A phenylalanine sits on a loop of our target, offering a broad aromatic face to any binder that settles beside it. The target is a FAM69 protein-kinase domain-containing protein from teleost fish, possibly just one domain of it.

Here is its sequence: MSFLQSFPSDEGWPFAKYLGACGRVVAVNYVGEELWSFYNAPWGKRLDLAKQLMDIAEQLTNNDFDFALYLLDVSFDNFAVGPRDGKVIVVDAENVLVADKRLIKQNKPENYDVWYESKFEECDREACLSFSKDILCSRVTVDHNYYAICQNLLSRYATWRGTTGGLLHDPPADIAKDGHLEALLDECANPKKRYGRFQAAKELREYLTQLGNSAR

And here is our starting design, a 94-residue minibinder: SSDSVLLMVAVEITSPDINEDNLRRLAERLVDVLGGDDDVSVLIFFVPRPDGDSTYLILVLINSDDLSRAEVEEITVDVVRDFFGPDVVVRVLN

A model of the two together, with the target as the first chain:
């Protein structure tokens, strides 16, 4: 990775303030077909991939190691589908921040225990994200990965290669008719309720699982 | 219909021989060894620690129906030690 000799992304990293609690990716390897290739796949496949993306968001945020792995660059280019079992994997992950939540809890930086809500902002650039590395390195409970995946990959706000609409575009009429899926995606991307993205992401994961079981 | 599970394995390493090229080659070797019948992604992070030594965190993300977390940990540690030799300091994270 070329940034090891020059780390322009190191500017703005709060390493001195949160030493030991935060890190950045320096090497990645993967195998698989780009996620964008599935943008127009049959609904059942797109549904399965969306469920897997939300599961990845959960596991990167909450895991047995008490680390969070925050995706700072989320687009259809940052994920692939494994050729052997059709499972989503993280690829091209040069912009991933690791935060050691055990150390954050030990060091107790200001507001470490205050939940952080990522701010939805429409922007002119495709796949843009609003975040603060300072906050990601210093708070235990952060909705960033749900925000990033819902905004840039799943919801109607997602835009990539000139196309608007996320992976779950054009759902079958029987799923679309009551507006429930759209409401969960909208709340996950741009919540109206305080801390609503956390609950919406949980409900969305559950709902996608339910839909997948019914679809067979 | 496989009931594969996403396993996450984390290993910290320190070695005097670490550089960008051997971290990339390490990630490639781990994918080669672990990615037989299973899809795997390997991420390596620089995590500066307060005690002055640079720590690299290796994260293995693998979808498997026949490997346990402990087996993936053992393989990862073995590959790291084979790759960097006896001077590498390796710590598996829970």
């Amino acid at each position: 990775m070329s940034f090891l000799q020059s780390f322009p992304s190191d500017e703005g990293w709060p390493f001195a303030k949160y030493l030991g609690a935060c890190g950045r990716v320096v090497a990645v390897n993967y195998v698989g077909e780009e996620l964008w290739s599935f943008y127009n796949a049959p609904w059942g496949k797109r549904l399965d991939l969306a469920k897997q993306l939300m599961d990845i968001a959960e596991q990167l945020t909450n895991n047995d190691f008490d680390f969070a792995l925050y995706l700072l660059d989320v687009s259809f280019d940052n994920f692939a589908v494994g050729p052997r079992d059709g499972k989503v994997i993280v690829v091209d992950a040069e912009n991933v921040l690791v935060a050691d939540k055990r150390l954050i809890k030990q060091n107790k930086p200001e507001n470490y225990d205050v939940w952080y809500e990522s701010k939805f902002e429409e922007c002119d650039r495709e796949a843009c994200l609003s975040f603060s590395k300072d906050i990601l390195c210093s708070r235990v409970t952060v909705d960033h990965n749900y925000y990033a995946i819902c905004q840039n990959l799943l919801s109607r706000y997602a835009t990539w290669r000139g196309t608007t609409g996320g992976l779950l575009h054009d759902p079958p009429a029987d799923i679309a008719k009551d507006g429930h899926l759209e409401a969960l995606l909208d709340e996950c991307a741009n919540p109206k309720k305080r801390y609503g993205r956390f609950q919406a992401a949980k409900e969305l994961r559950e709902y996608l699982t339910q839909l997948g079981n019914s679809a067979r | 219909s496989s009931d594969s599970v996403l396993l996450m394995v984390a290993v910290e390493i320190t070695s005097p021989d670490i550089n960008e090229d051997n971290l990339r080659r390490l990630a490639e070797r781990l994918v080669d060894v672990l990615g037989g019948d299973d899809d795997v992604s390997v991420l390596i992070f620089f995590v500066p620690r307060p005690d002055g030594d640079s720590t690299y965190l290796i994260l293995v993300l693998i979808n498997s129906d026949d490997l346990s977390r402990a087996e993936v940990e053992e393989i990862t540690v073995d590959v790291v030690r084979d790759f960097f030799g006896p001077d590498v300091v390796v710590r598996v994270l829970n």

That phenylalanine is the target's Phe65, and the binder's Met8, Ala10 and Leu93 rest against it. Nearby, the binder's second strand pairs with a target strand around Val26. All the structures and effects we discuss come from computation, not from experiment. Each candidate carries substitutions in the binder and is compared with the template, the best design so far.

We begin with Leu6Thr, Val47Phe and Pro50Trp, which together are expected to leave affinity about the same. Phe47 reaches the target's Phe67, Val98 and Asp100, where valine made little contact, and Thr6 trades packing on the target's Gln59 for a backbone hydrogen bond. But Trp50 hardly meets the target's Leu19, where proline rested, and the pose shifts. Gains and losses may cancel, and the template stays.

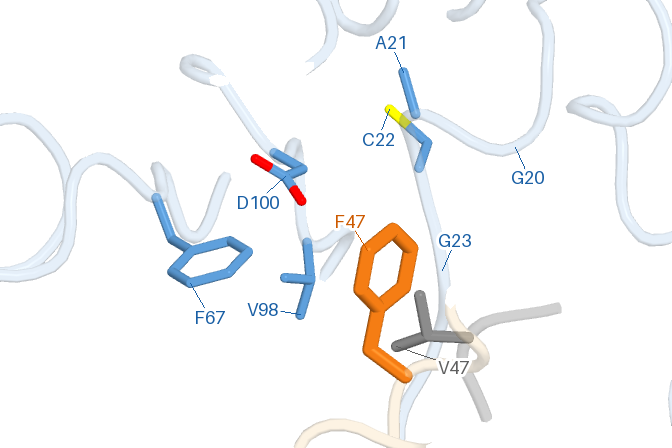
Val47Phe near the target's Phe67, Val98 and Asp100, with the old side chain gray, the new one orange and target residues blue. Here and below, any dashes link polar atoms that lie close in one sampled model; the discussion ignores those that don't recur across predictions.

Leu43Gln makes the design far less likely to bind, by the model. Leucine, on the second strand, lay against the target's Val28; with glutamine, no reliable pose emerges. A polar amide probably suits this greasy patch poorly.

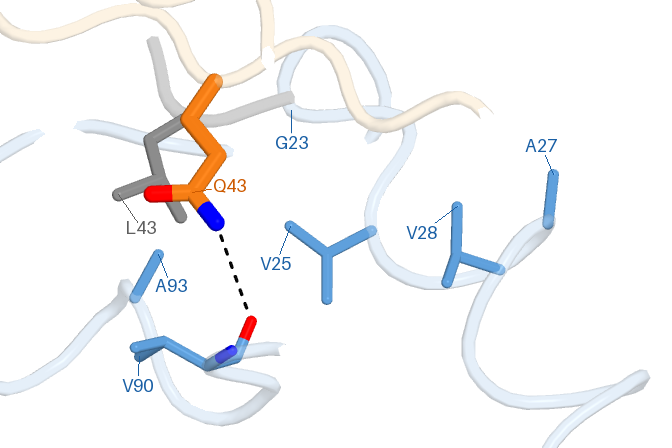
Leu43Gln beside the target's Val28, Val90 and Ala93.

The pair Ser4Asp and Val31Ile is expected to reduce affinity. Ser4, in the binder's opening loop, only grazed the target's Asp85 and Lys87, and Val31, on its first helix, grazed the target's Asn29. The candidate has no dependable pose, so contacts cannot tell us which substitution is responsible.

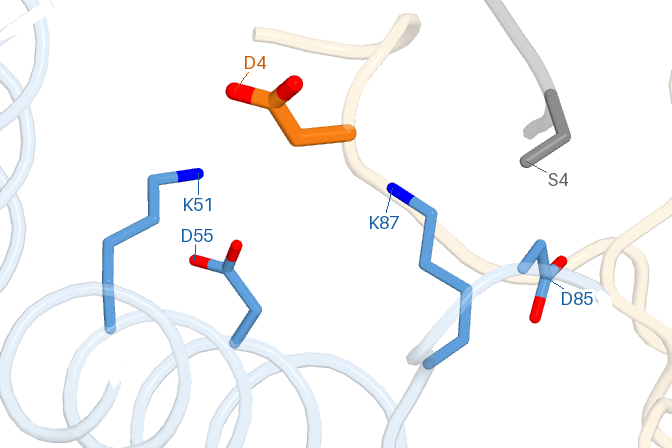
Ser4Asp, laid onto the earlier pose, near the target's Asp85 and Lys87.

With Val5Pro, Leu43Met and Phe45Gln, the model finds binding more likely. The pose shifts, and Pro5 settles on the target's helix at Asp55, Ile56 and Gln59, where valine had no steady contact. Met43, still hydrophobic, moves from the target's Val28 to Val90 and Ala93. Gln45 gives up part of phenylalanine's broad packing, but keeps the target's Val96 and Val98 and hydrogen-bonds to the backbone of Ala93. We cannot divide the credit here, and all three enter the template.

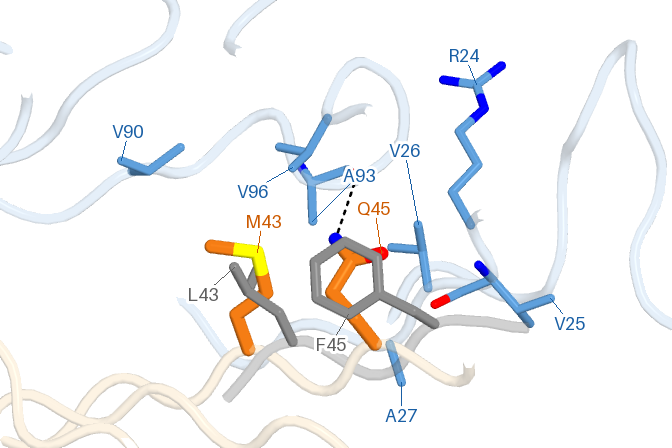
Phe45Gln and Leu43Met among the target's Val25, Val90, Ala93 and Val96.

Next come Arg49Gln and Leu61Arg, expected to reduce affinity sharply. Gln49 cannot keep arginine's salt bridge to the target's Asp100. On the third strand, Arg61 abandons leucine's packing against the target's Leu69 and brings a charge into hydrophobic surroundings. Either could account for the loss, and the pose moves too.

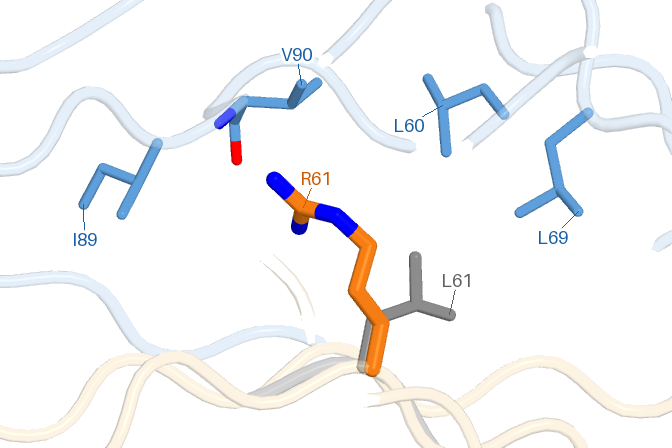
Leu61Arg near the target's Leu60, Leu69, Ile89 and Val90.

Leu93Gly, near the binder's tail, leaves the design less likely to bind, by the model. In this template both leucine and glycine only brush the target's Phe65, so the contacts don't explain the result. Glycine may simply loosen the tail.

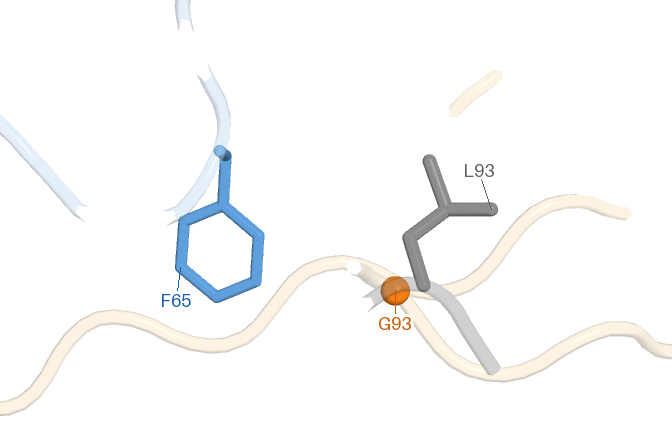
Leu93Gly next to the target's Phe65.

For Ala10Arg, we expect a large drop in affinity. Alanine, on the first strand, fits against the target's Phe65. Arginine adds a hydrogen bond to that residue's backbone and reaches Phe67, but it also approaches the target's positively charged Arg102. The pose shifts, and the binder's Gln45 loses its hydrogen bond. Bulk and charge repulsion plausibly outweigh the new contacts.

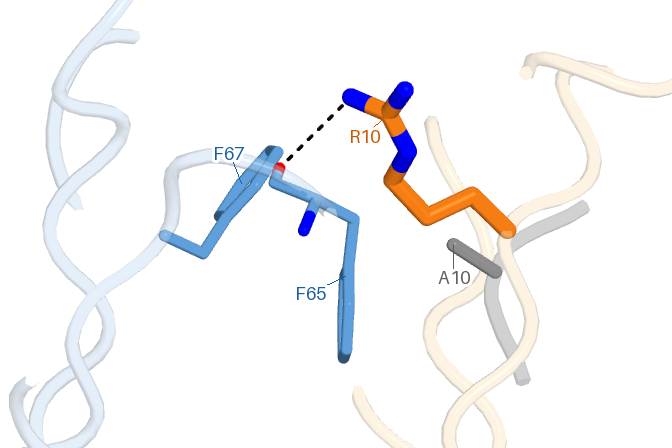
Ala10Arg against the target's Phe65 and Phe67.

A candidate carrying Val31Ser and Asp39Arg is less likely to bind, by the model. Ser31 hydrogen-bonds to the target's Asn29 but loses valine's packing on the target's Ala27. Reversing the charge at loop position 39 removes a salt bridge to the target's Arg84, and the arginine finds little in exchange as the pose shifts. Both losses may matter.

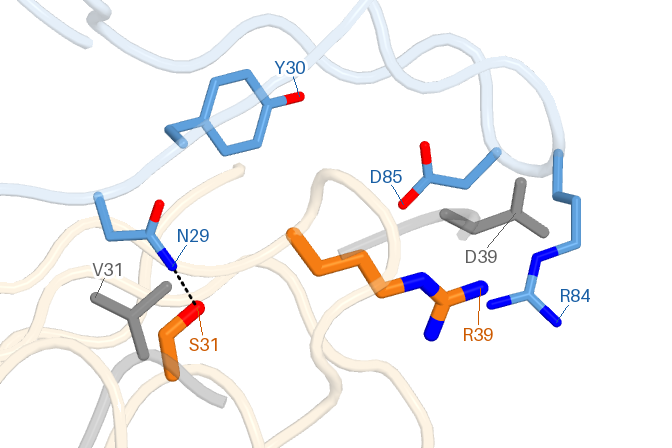
Asp39Arg and Val31Ser, with the old binder laid onto the new pose, near the target's Asn29, Tyr30 and Arg84.

Now Ser4Asp comes alone, and it is expected to enhance affinity. Aspartate packs against the target's Gln59, which serine scarcely reached, perhaps helping to seat the opening loop on that helix. Its earlier appearance involved another template and a second substitution, so the two results need not conflict. Asp4 joins the template.

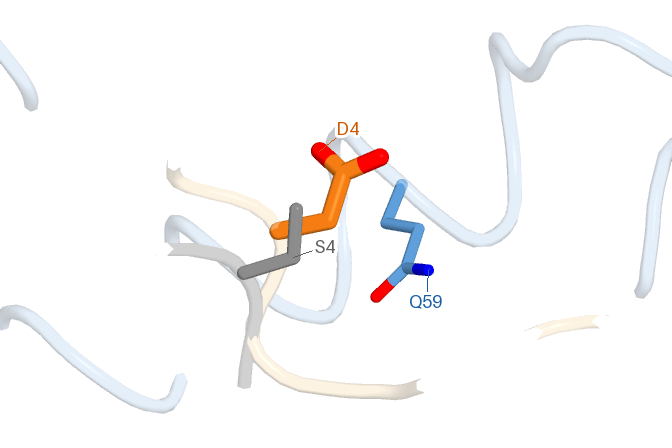
Ser4Asp beside the target's Gln59.

Restoring the original residue with Gln45Phe makes binding much less likely, by the model. The ring regains the target's Arg24, Val25 and Leu69, but cannot make the side-chain hydrogen bond to Ala93. The pose shifts, and the binder's Asp4 and Pro5 lose contacts with the target's helix. This isolates the value of Gln45 in this template, apparently because it supports a pose that serves the opening loop.

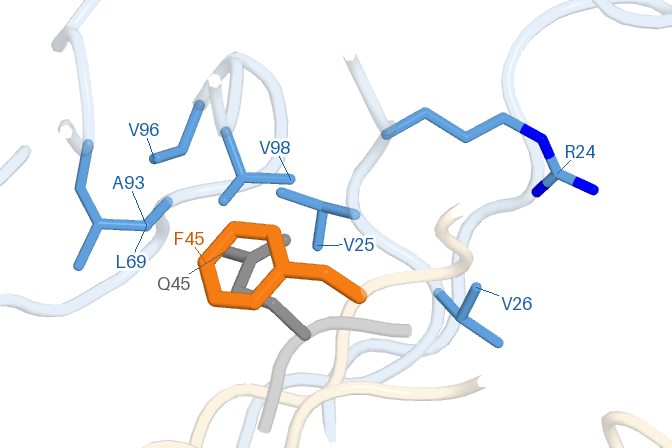
Gln45Phe among the target's Arg24, Val25, Leu69, Ala93 and Val96.

Arg24Glu, on the binder's first helix, is expected to make no real difference to affinity. Both side chains lie against the target's Ser6, which seems indifferent to their charge. We keep the template.

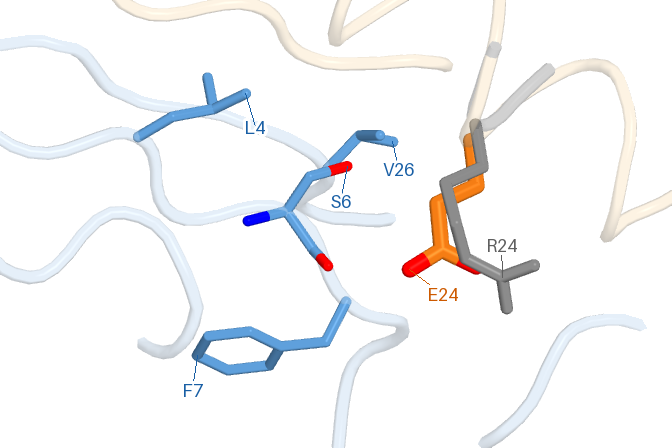
Arg24Glu near the target's Ser6 and Phe7.

Combining Leu6Phe with Arg24Glu gives a design that is more likely to bind, by the model. Phe6 keeps the backbone hydrogen bond to the target's Gln59 and adds packing on Ile56 and Gln59, while Glu24 makes little contact. Since Arg24Glu alone was neutral, the ring covering more of the helix is the likely source of the gain. Both are carried forward.

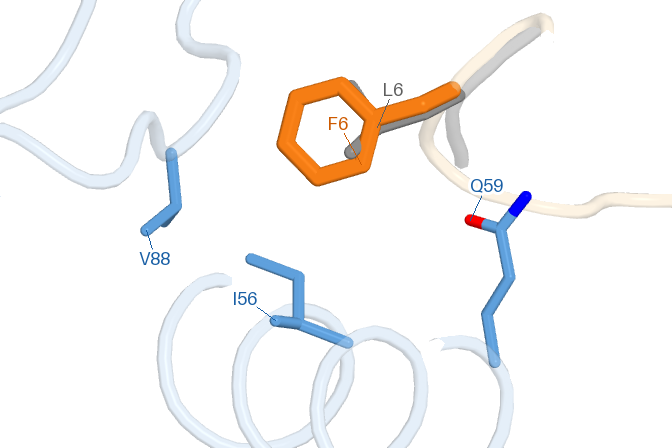
Leu6Phe beside the target's Ile56, Gln59 and Val88.

Pro5Ile with Pro50Leu is expected to lower affinity. Ile5 still lies along the target's helix, even reaching Gln52, but the binder's Phe6 loses the target's Ile56. Leu50 leaves the target's Tyr18 and Leu103 for Ala16. Proline's rigidity may help shape either loop, though this pair cannot tell us which.

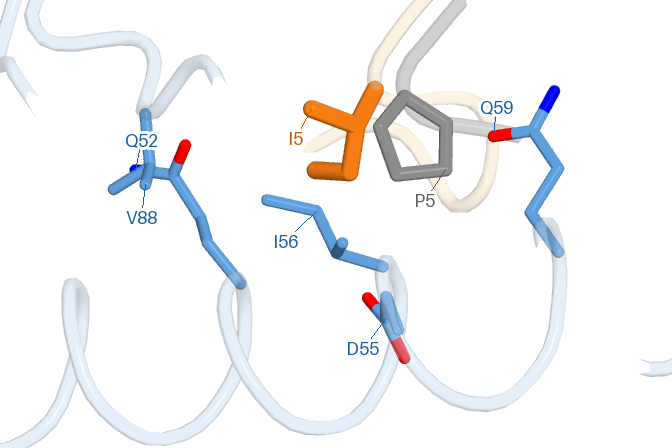
Pro5Ile along the target's Gln52, Asp55, Ile56 and Gln59.

Taken together, Leu23Met, Ser41Thr and Val42Arg make binding less likely, by the model. Binder position 23 has no steady contact either way, and Thr41 rests on the target's Ile89 as serine did. The clearest change is on the second strand, where Arg42 loses valine's backbone pairing with the target's Asn29. That makes it our main suspect, though it is not isolated.

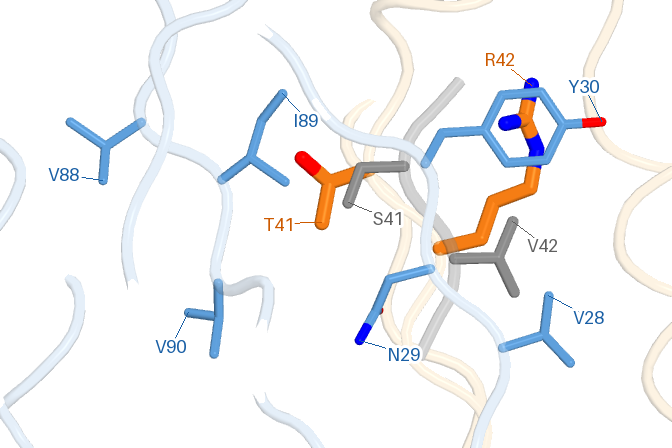
Ser41Thr and Val42Arg near the target's Val28, Asn29 and Ile89.

We expect Pro5Lys and Gly36His to reduce affinity. Lys5 forms a salt bridge with the target's Asp55, but also comes close to the target's Lys51, which could offset it. His36 has no steady contact, whereas glycine skimmed the target's Asn29. Losing proline's stiffness or glycine's freedom could also disturb these loops.

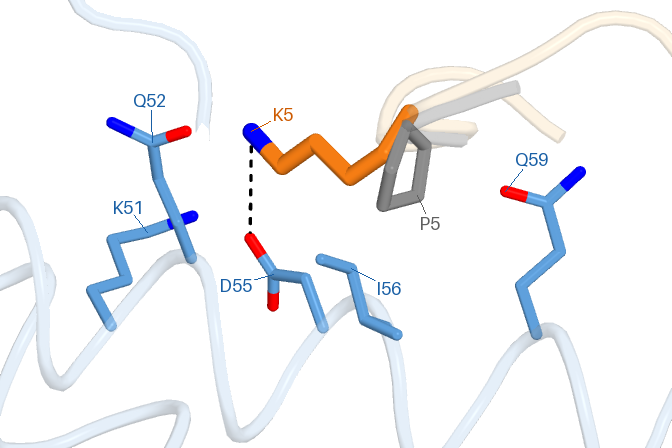
Pro5Lys near the target's Lys51, Gln52 and Asp55.

Asp39Trp and Gln45Arg yield a candidate less likely to bind, by the model. Trp39 exchanges the salt bridge with the target's Arg84 for packing on Val28, Ile89 and Val90. Arg45 reaches the target's Asp100 for a new salt bridge, but gives up the hydrogen bonds to the backbone of the target's Arg24 and Ala93. The pose shifts, and the new contacts apparently fail to repay the old ones.

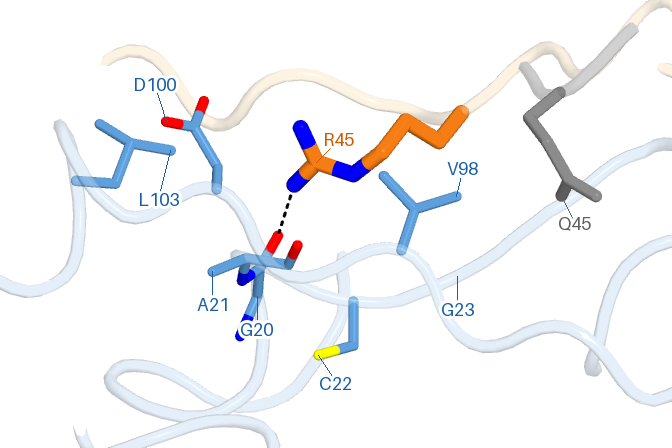
Gln45Arg, with the old binder laid onto the new pose, near the target's Gly20, Ala21 and Asp100.

With Phe46Ile, expected affinity is essentially unchanged. Phenylalanine made only glancing contact with the target's Phe7 and Arg24, while isoleucine packs on Val25 and pairs with the backbone of the target's Arg24 and Val25. The contacts don't show why this brings no gain, and the template stands.

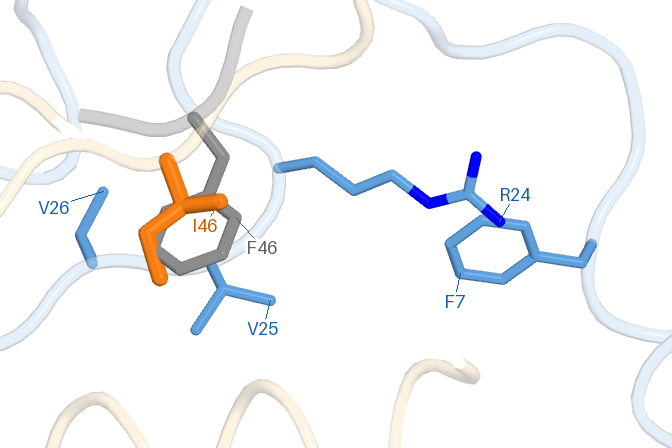
Phe46Ile near the target's Phe7, Arg24 and Val25.

The trio Gln45His, Asp65Glu and Leu93Ala is expected to reduce affinity. His45 keeps the target's Val96 and Val98 but loses both hydrogen bonds to the target's backbone. The binder's Glu65 preserves aspartate's salt bridge to the target's Lys87, while its Ala93 falls short of the target's Phe65, where leucine packed. Positions 45 and 93 are both plausible causes.

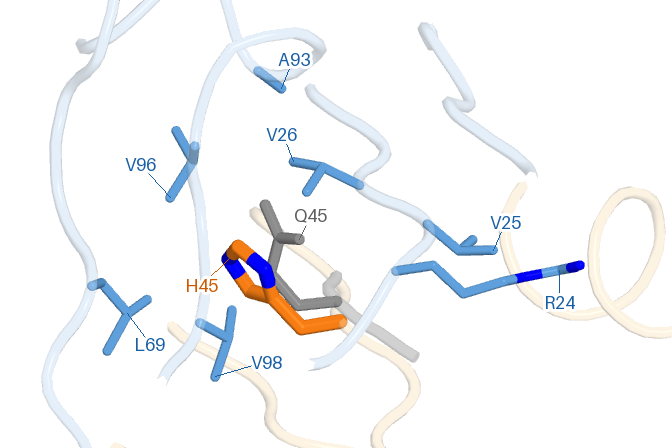
Gln45His among the target's Arg24, Ala93, Val96 and Val98.

Our best design therefore carries Ser4Asp, Val5Pro, Leu6Phe, Arg24Glu, Leu43Met and Phe45Gln. By the model, it is far more likely to bind than the starting design, and its interface is confidently predicted.

Its sequence reads: SSDDPFLMVAVEITSPDINEDNLERLAERLVDVLGGDDDVSVMIQFVPRPDGDSTYLILVLINSDDLSRAEVEEITVDVVRDFFGPDVVVRVLN

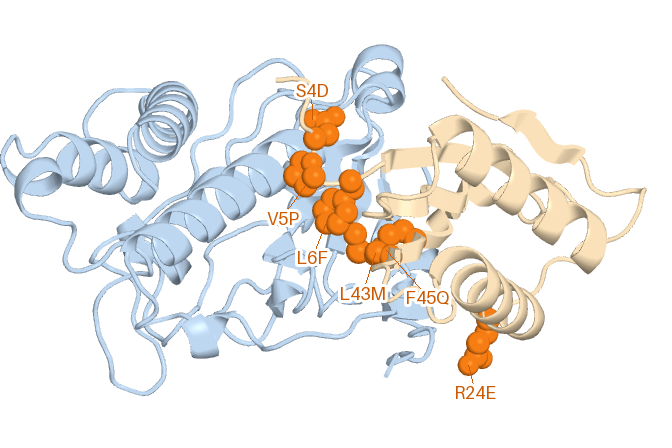
The whole final complex, with the target pale blue, the binder pale orange and side chains that differ from the start as orange spheres.

So what does this target want? The predictions favor an opening loop laid against its helix at Asp55, Ile56 and Gln59, with aspartate at binder position 4, proline at 5 and an aromatic ring at 6. On the second strand, they favor a hydrophobic residue at 43 and glutamine at 45, which both packs and hydrogen-bonds to the target's backbone. Around the target's Phe65, they favor a small residue at 10 and leucine at 93.

More tentatively, since the evidence comes from combined substitutions, they favor keeping Val42 paired with the target's Asn29, Leu61 on its Leu69, and the salt bridges from Asp39 to its Arg84 and Arg49 to its Asp100. Binder positions 24 and 46 appear tolerant. The predictions argue against glutamine at 43, arginine at 10, phenylalanine at 45 and glycine at 93, and against pursuing extra contacts at the expense of the overall pose.